# Sequence changes in a minibinder against a bacterial FAD-binding protein

Target, a bacterial FAD-binding FR-type domain-containing protein (possibly a single domain of it): MFSGVALKRAAVVSVQAFGGFQRLRLRSDVQGFSAGAKVQLLLPSDDMRTYTPISSPDGMVLLGWMHAGGPGARWMSSARSGDELPFVGPQRSLSLDAGPVLLVGDETSVAVAAAFAAERPGQVHAVIQSEAASDVRAAAESVGLRQVDVVARGDTAVTVDAVEARLSTSPDAVVALTGGSELVVGVRDALRRAGVRNIKTKTYWTPGRAGLD

Starting minibinder, 63 residues: NKDAPLSPREVRRIIKVIPHLLRERGLDVPYEELARRLAKGPVASKRALERVAAQYGLPFRIV

A model of the two together, with the target as the first chain:
Amino acid sequence: MFSGVALKRAAVVSVQAFGGFQRLRLRSDVQGFSAGAKVQLLLPSDDMRTYTPISSPDGMVLLGWMHAGGPGARWMSSARSGDELPFVGPQRSLSLDAGPVLLVGDETSVAVAAAFAAERPGQVHAVIQSEAASDVRAAAESVGLRQVDVVARGDTAVTVDAVEARLSTSPDAVVALTGGSELVVGVRDALRRAGVRNIKTKTYWTPGRAGLD
Amino acid sequence: NKDAPLSPREVRRIIKVIPHLLRERGLDVPYEELARRLAKGPVASKRALERVAAQYGLPFRIV
Repeated sequence: MFSGVALKRAAVVSVQAFGGFQRLRLRSDVQGFSAGAKVQLLLPSDDMRTYTPISSPDGMVLLGWMHAGGPGARWMSSARSGDELPFVGPQRSLSLDAGPVLLVGDETSVAVAAAFAAERPGQVHAVIQSEAASDVRAAAESVGLRQVDVVARGDTAVTVDAVEARLSTSPDAVVALTGGSELVVGVRDALRRAGVRNIKTKTYWTPGRAGLD
Repeated sequence: NKDAPLSPREVRRIIKVIPHLLRERGLDVPYEELARRLAKGPVASKRALERVAAQYGLPFRIV
């Protein structure tokens, strides 16, 4: 196994919209990556953008939220079968100990929840803050994520209630907080005050800054 | 063939990957410095780009 960093190529096989989400199936020579890994794409705009890949037999699936704006959303809106682009990865990003997962986030978190759900069948619940519940549910279904609660954007209290309800029946679960920085910090602080200790965080974006982190 | 010349567009696109990867390793090397180092060498190829990255300790391979 090589420890270096490799720039590889991927080919877009298919593109399909699910409301404000775009699902891209990419063919590439990636194998054996864990859920929560990241890839970094060199977009036609020459920007680098980070995505959470969902493993597939011939490569990976990417899920983009088009209303986020920026170069990644613009690229996914125009991507077509046969397009090729360079990428780096997979690399470790969000690593969770074995066992049940409560994944909290926003629209940018649906992909990582799906990746863990594929890795850990029946052990993943997602709590997604979004004003586009039907879009979130359609996108989640399209990538095999079936256990999803959608709550109002910015409603930390309802988010914490949903997490605590799931912890009452799955007390060993790790709570993974992902997505925008305000969601991650706000929910983390509230869960800590409620006595929840098994928390992991990964900020994907911050207001006023471009792209996934 | 890693020694085959890359087009100027390919060079401009790929070289931008290097400062991003270096920044993740705590090194802030501007694009212009990398471009100058590449220009001092022979034809711009995948191998030439890998060598520029290696000068900063980045084990970079272009497949």

The site consisted mostly of β-strands. Binder residues 59 to 63 ran alongside one of them, forming backbone hydrogen bonds with target Val5 and Leu7. The binder's first helix covered the target's nonpolar Leu7, Leu42 and Met48 and made polar contacts with its Gln40 and Asp46.

All structures and outcomes were computed, and none was measured in a laboratory. Each mutant was compared with the parent sequence, meaning the best design at that point.

## 1. Asp3 to Asn, Lys16 to Val, Val63 to Glu

Asp3, in a binder loop, had no steady target contact, while Lys16 in the first helix lay against target Asp46. The terminal Val63 made a backbone hydrogen bond with target Leu7 and touched target Lys8. The calculation strongly disfavored this mutant. It could not be placed reliably on the target, and no single replacement could be blamed.

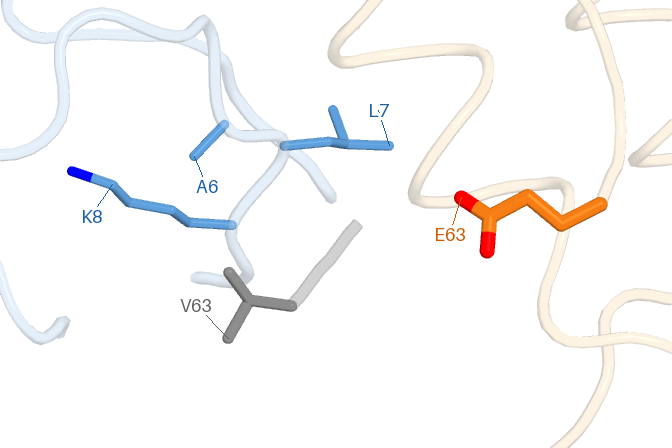
Val63 to Glu, laid onto the parent pose near target Ala6, Leu7 and Lys8, with the old side chain gray, the new one orange and target residues blue. Only one of the repeated predictions is pictured each time, with dashes for its possible hydrogen bonds; only those that persist from model to model count as bonds in the text.

## 2. Phe60 to Ala, Arg61 to Val

In the binder's strand, Phe60 rested on target Leu7, and the Arg61 backbone paired with target Val5 and Leu7. The mutant came out far behind in the prediction, with no dependable binding geometry. Valine can form the same backbone bonds, so loss of the aromatic ring was a plausible, though unisolated, cause.

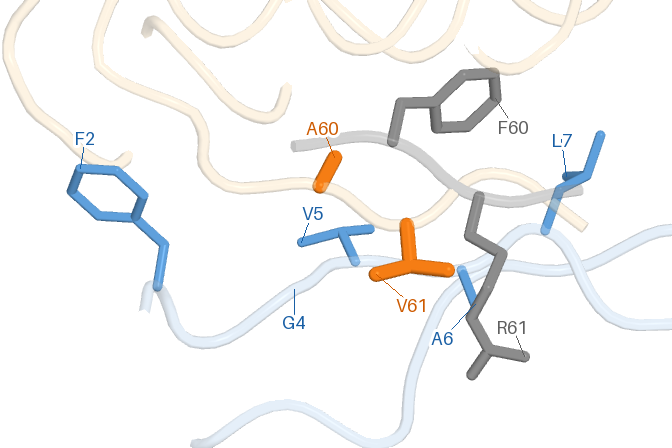
Phe60 to Ala and Arg61 to Val beside target Phe2 and Gly4 through Leu7.

## 3. Leu21 to Phe, Phe60 to Ile

Leu21, in the first helix, touched target Val5, and Phe60 touched target Leu7. Binding was predicted to be much weaker, and no trustworthy complex emerged. Both positions had stayed nonpolar, which suggested that shape mattered at one or both.

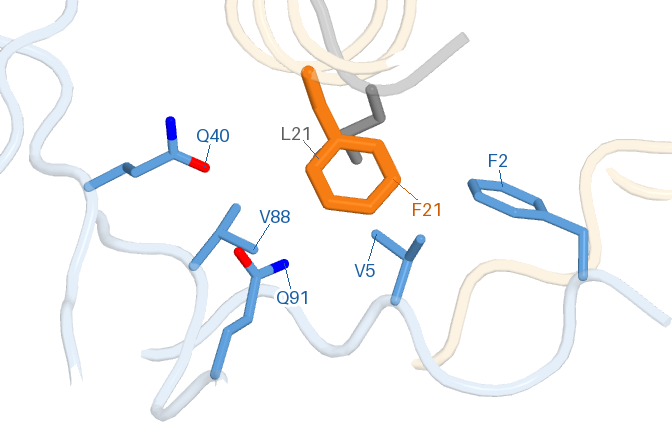
Leu21 to Phe among target Phe2, Val5, Gln40, Val88 and Gln91.

## 4. Ile14 to Met, Val17 to Phe

Both helix residues contacted target Leu7, and Val17 also met target Leu42 and Met48. The modelled interface deteriorated sharply. Met14 and Phe17 kept those contacts, and the new ring reached target Pro86, Phe87 and Val88 as well. The contacts alone did not explain the loss, though the ring may have been too bulky for the helix to seat well.

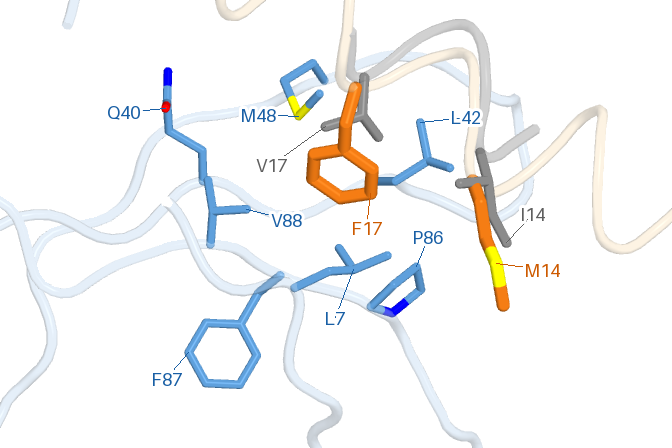
Ile14 to Met and Val17 to Phe, with target residues including Leu7, Leu42, Met48 and Pro86 through Val88.

## 5. Lys16 to Ile, Pro59 to Asn

Lys16 lay against target Asp46. Pro59, in the loop before the binder's strand, touched target Gly4 and shared a backbone hydrogen bond with target Val5. This mutant was predicted to bind more tightly and became the parent sequence.

Ile16 touched target Leu42 as well as Asp46, and Asn59 kept the proline's contacts. Binder Arg61 gained contact with target Ala6, while binder Val17 and Leu21 lost target Leu42 and Val5, respectively. Isoleucine may have suited the edge of the nonpolar patch, or a less constrained backbone at position 59 may have eased strand pairing.

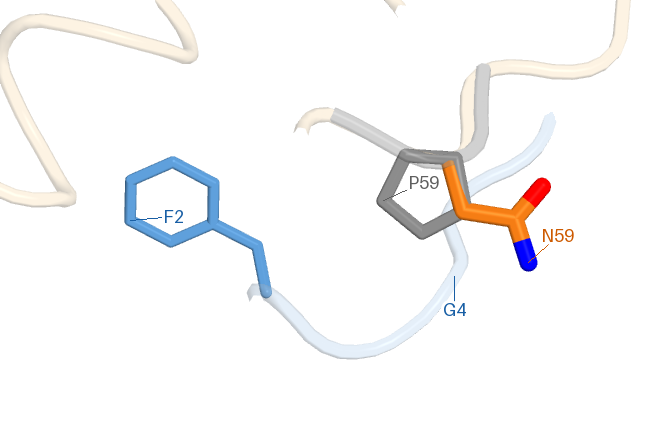
Pro59 to Asn next to target Phe2 and Gly4.

## 6. Arg13 to Tyr, His20 to Phe

In the first helix, Arg13 formed a salt bridge with target Asp46, hydrogen-bonded to the backbone of target Leu42 and Leu43, and leaned on that Leu42. His20 hydrogen-bonded to target Gln40 and touched target Met48. The modelled interaction got much weaker. Tyr13 lay on target Leu42 and Pro86, and Phe20 on target Gln40 and Met48, but the polar bonds were gone. Aromatic packing apparently could not substitute for them.

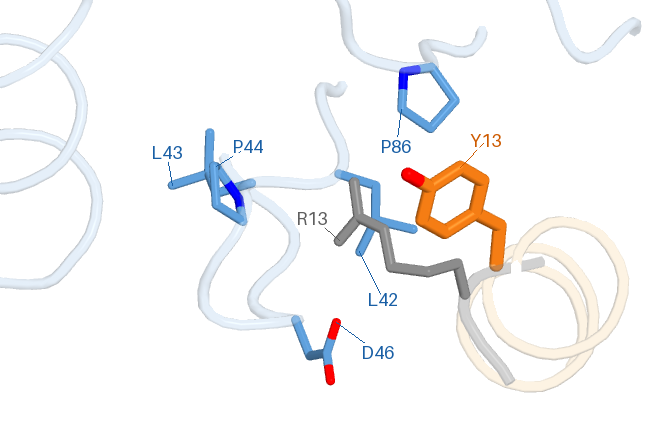
Arg13 to Tyr with target Leu42, Leu43, Pro44, Asp46 and Pro86.

## 7. Ile16 to Tyr, His20 to Thr

Ile16 sat against target Leu42 and Asp46, while His20 spanned target Gln40 and Met48. The prediction put the mutant far behind the parent sequence. Tyr16 only grazed target Asp46, and Thr20 retained just target Met48. Threonine was probably too short to make the histidine's hydrogen bond, and the lost packing at position 16 may have added to the cost.

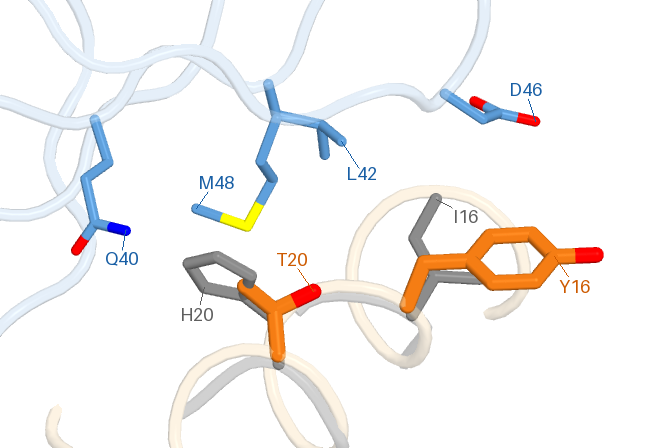
Ile16 to Tyr and His20 to Thr facing target Gln40, Leu42, Asp46 and Met48.

## 8. Leu21 to Phe, Arg61 to Glu

Leu21 now contacted target Val88. Arg61 paired with the backbone of target Val5 and Leu7 and touched target Ala6. The mutant was disfavored by the calculation. Glu61 preserved the arginine's contacts, Phe21 added target Val5, Gln40 and Met48, and binder Phe60 also reached target Val5. These gains left the decline unexplained; crowding by the ring and the charge reversal were both possible causes.

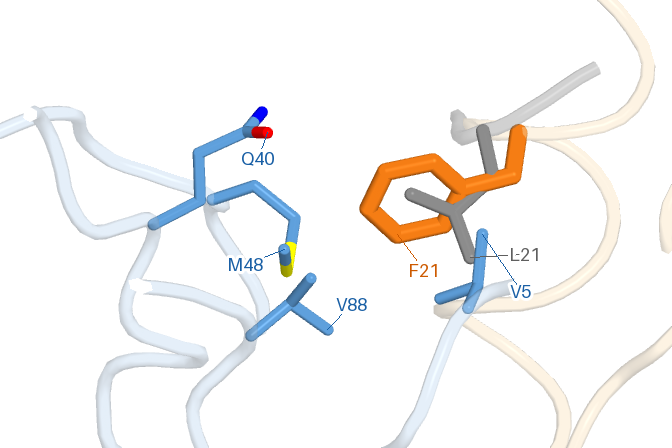
Leu21 to Phe amid target Val5, Gln40, Met48 and Val88.

## 9. Leu21 to Gln, Arg25 to Leu, Ile62 to Leu

Leu21 rested on target Val88, whereas Arg25 in the helix and Ile62 in the strand merely brushed target Val5 and Leu7, respectively. Predicted binding fell steeply, leaving no credible docked arrangement. A polar glutamine facing nonpolar surface was one suspect, but its effect could not be separated from the others.

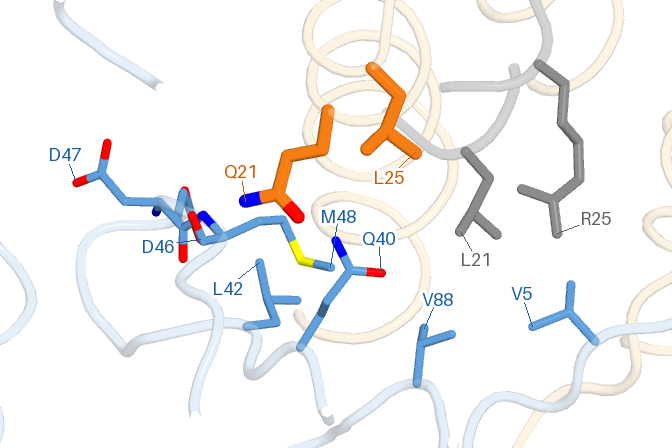
Leu21 to Gln and Arg25 to Leu, overlaid on the parent pose, with target residues including Val5, Gln40, Met48 and Val88.

## 10. Arg12 to Lys, Arg13 to Tyr, Leu21 to Gln

Both helix arginines formed salt bridges with target Asp46, Arg13 also bonded to the target backbone, and Leu21 met target Val88. The combination was heavily disfavored by the calculation, and its position on the target was uncertain. Lysine conserved the positive charge, so the other two replacements, each seen in an earlier losing mutant, seemed likelier causes.

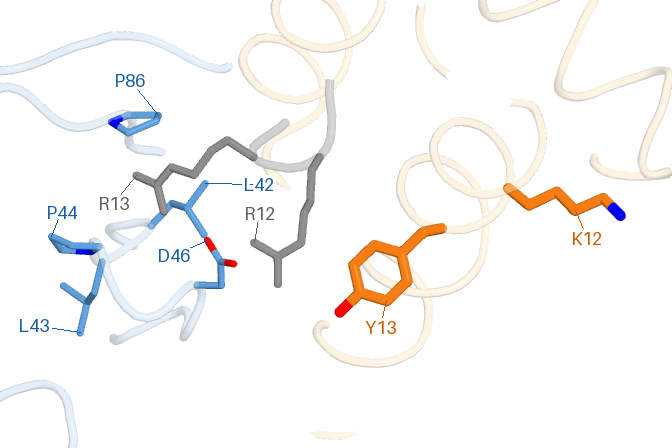
Arg12 to Lys and Arg13 to Tyr, superimposed on the parent pose by target Leu42, Leu43, Pro44, Asp46 and Pro86.

## 11. Arg13 to Met, Phe60 to Tyr

Arg13 engaged target Leu42, Leu43 and Asp46, and Phe60 covered target Leu7. The mutant was predicted to bind far more weakly, with no reliable placement. Methionine lacks arginine's charge and side-chain hydrogen-bond donors, which could account for this, although the tyrosine hydroxyl may also have interfered.

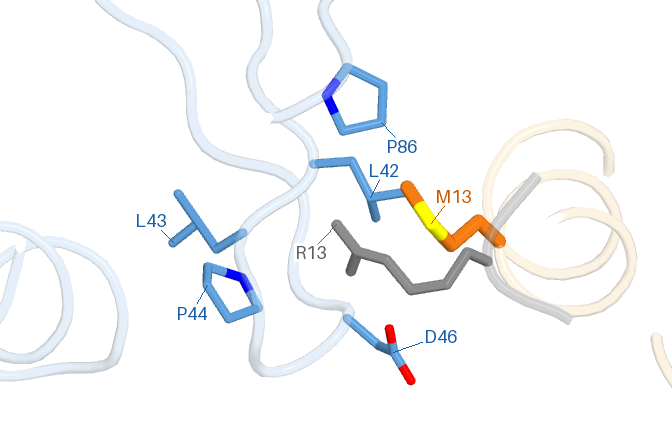
Arg13 to Met, laid onto the parent pose near target Leu42, Leu43, Pro44, Asp46 and Pro86.

## 12. Ile16 to Leu, Val63 to Glu

Ile16 contacted target Leu42 and Asp46, and Val63 held the binder's end against target Leu7 and Lys8. The modelled interaction weakened greatly, and the binder adopted a different pose. Leu16 skimmed target Val5 and Leu7, while Glu63 made a backbone hydrogen bond with target Met48 and lay against target Arg49 in a salt bridge. Leucine's different branching may have fitted the original site poorly, or the glutamate may have encouraged a competing arrangement.

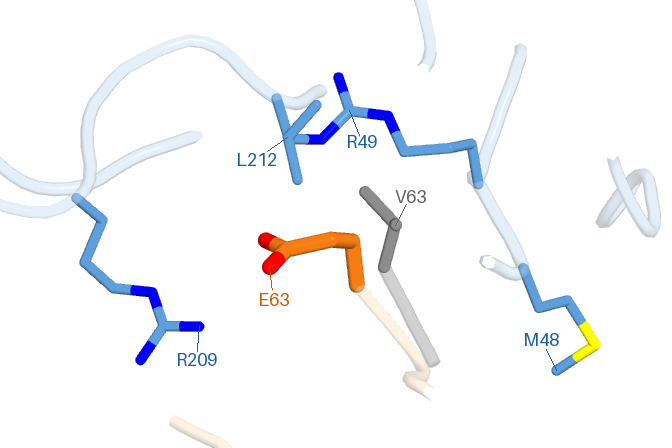
Val63 to Glu, with the old binder laid onto the new pose, near target Met48, Arg49, Arg209 and Leu212.

## 13. Ile14 to Trp, Glu24 to His

Along the first helix, Ile14 touched target Leu7 and Glu24 hydrogen-bonded to target Gln40. This pair finished far behind in the prediction and yielded no convincing complex. Tryptophan may have been too large for the space, or histidine a poor substitute for the hydrogen-bonding carboxylate.

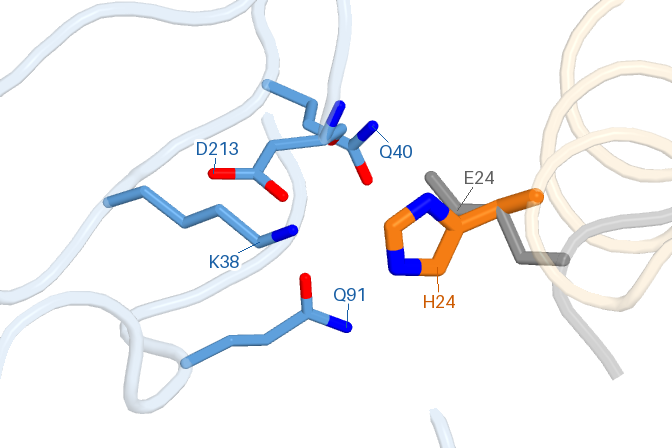
Glu24 to His with target Lys38, Gln40, Gln91 and Asp213.

## 14. Arg37 to Glu, Leu38 to Val

Both residues sat in the binder's second helix, without lasting target contacts. The calculation favored this mutant, and it was carried forward as the parent sequence. The new residues had no steady contacts either, but binder Val17 regained target Leu42. Any benefit was presumably indirect, perhaps through how the fold positioned the first helix.

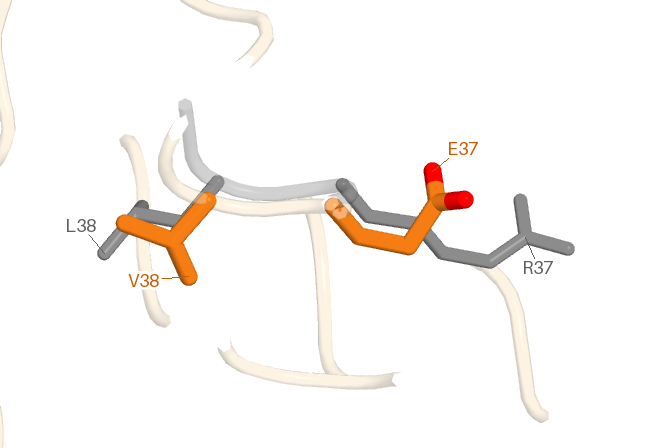
Arg37 to Glu and Leu38 to Val, with no target residue near enough to draw.

## 15. Pro19 to Ala, Gly41 to His, Val63 to Glu

Neither Pro19 in the first helix nor Gly41 in a loop consistently touched the target, while Val63 met target Leu7 and Lys8. The modelled interface improved, and all three replacements entered the parent sequence.

Glu63 kept the valine's contacts despite lying near the like-charged target Asp29. Binder Ile62 settled onto target Leu7, and binder Arg61 lost target Ala6. Alanine may have regularized the helix by supplying the backbone NH that proline lacks. Glu63 had also appeared in two losing mutants, so it may simply have been tolerated here.

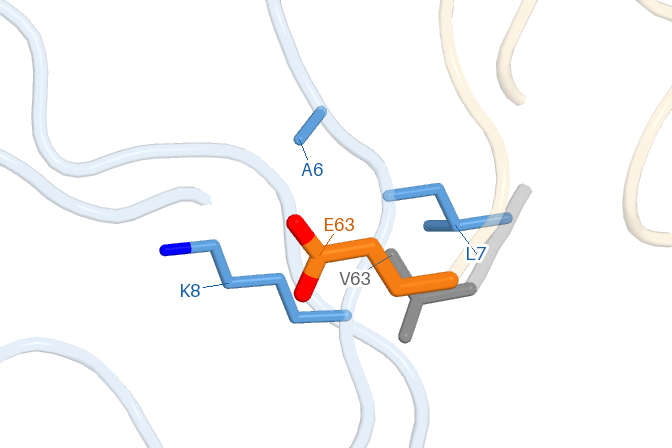
Val63 to Glu alongside target Ala6, Leu7 and Lys8.

## 16. His20 to Leu, Leu58 to Trp

His20 lay against target Gln40 and Met48, hydrogen-bonding to the former, and the binder's loop residue Leu58 lightly touched target Phe2 and Val5. Much weaker binding was predicted. Trp58 made fuller contact with both its partners and binder Arg61 regained target Ala6, but Leu20 kept only target Met48 and binder Val17 lost target Leu7. As with phenylalanine and threonine at position 20, the missing hydrogen bond was a likely contributor.

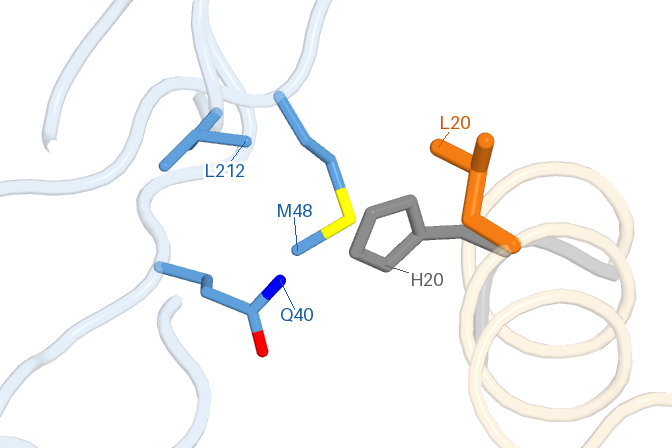
His20 to Leu near target Gln40, Met48 and Leu212.

## The resulting design

Mutant 15 was the best overall and came out far ahead of the starting design in the prediction. It carried Lys16 to Ile, Pro19 to Ala, Arg37 to Glu, Leu38 to Val, Gly41 to His, Pro59 to Asn and Val63 to Glu.

Final sequence: NKDAPLSPREVRRIIIVIAHLLRERGLDVPYEELAREVAKHPVASKRALERVAAQYGLNFRIE

Its interface was modelled with confidence. Binder Glu24 now also formed a salt bridge with target Lys38, binder Arg25 and Leu27 rested on target Phe2, and binder Ile16 retained only target Asp46.

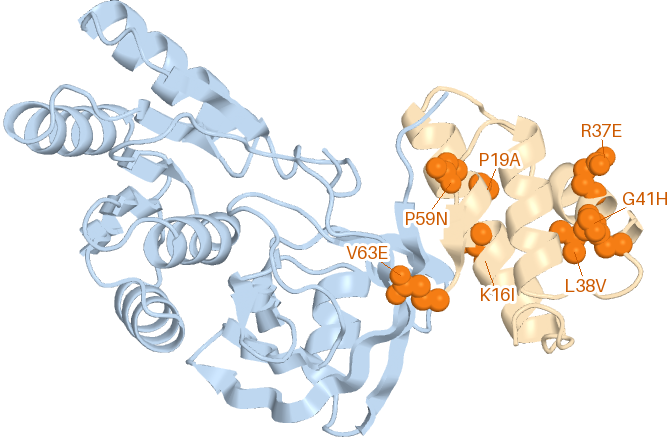
The final complex, with the target pale blue, the binder pale orange and side chains that differ from the start as orange spheres.

## What the predictions favored

The predictions favored a binder strand paired with the backbone of target Val5 and Leu7, plus nonpolar side chains of suitable size. Binder Ile14, Val17, Phe60 and Ile62 gathered around target Leu7, with the compact Val17 also covering target Leu42 and Met48, and binder Leu21 meeting target Val88. Isoleucine was the residue retained at binder position 16.

Around that patch, the preferred designs kept polar partners: binder Arg12 and Arg13 for target Asp46, Arg13 also for the nearby target backbone, and binder His20 and Glu24 for target Gln40. Mutants with changes away from the interface, including removal of a helix proline, also brought gains.

Because replacements always came in groups, each individual preference remained an inference. The predictions argued against removing the hydrogen-bonding side chains of binder Arg13 or His20, enlarging positions 14 and 17, making position 21 polar or aromatic, and replacing Phe60. Extra contact from a larger ring never sufficed to put a mutant ahead.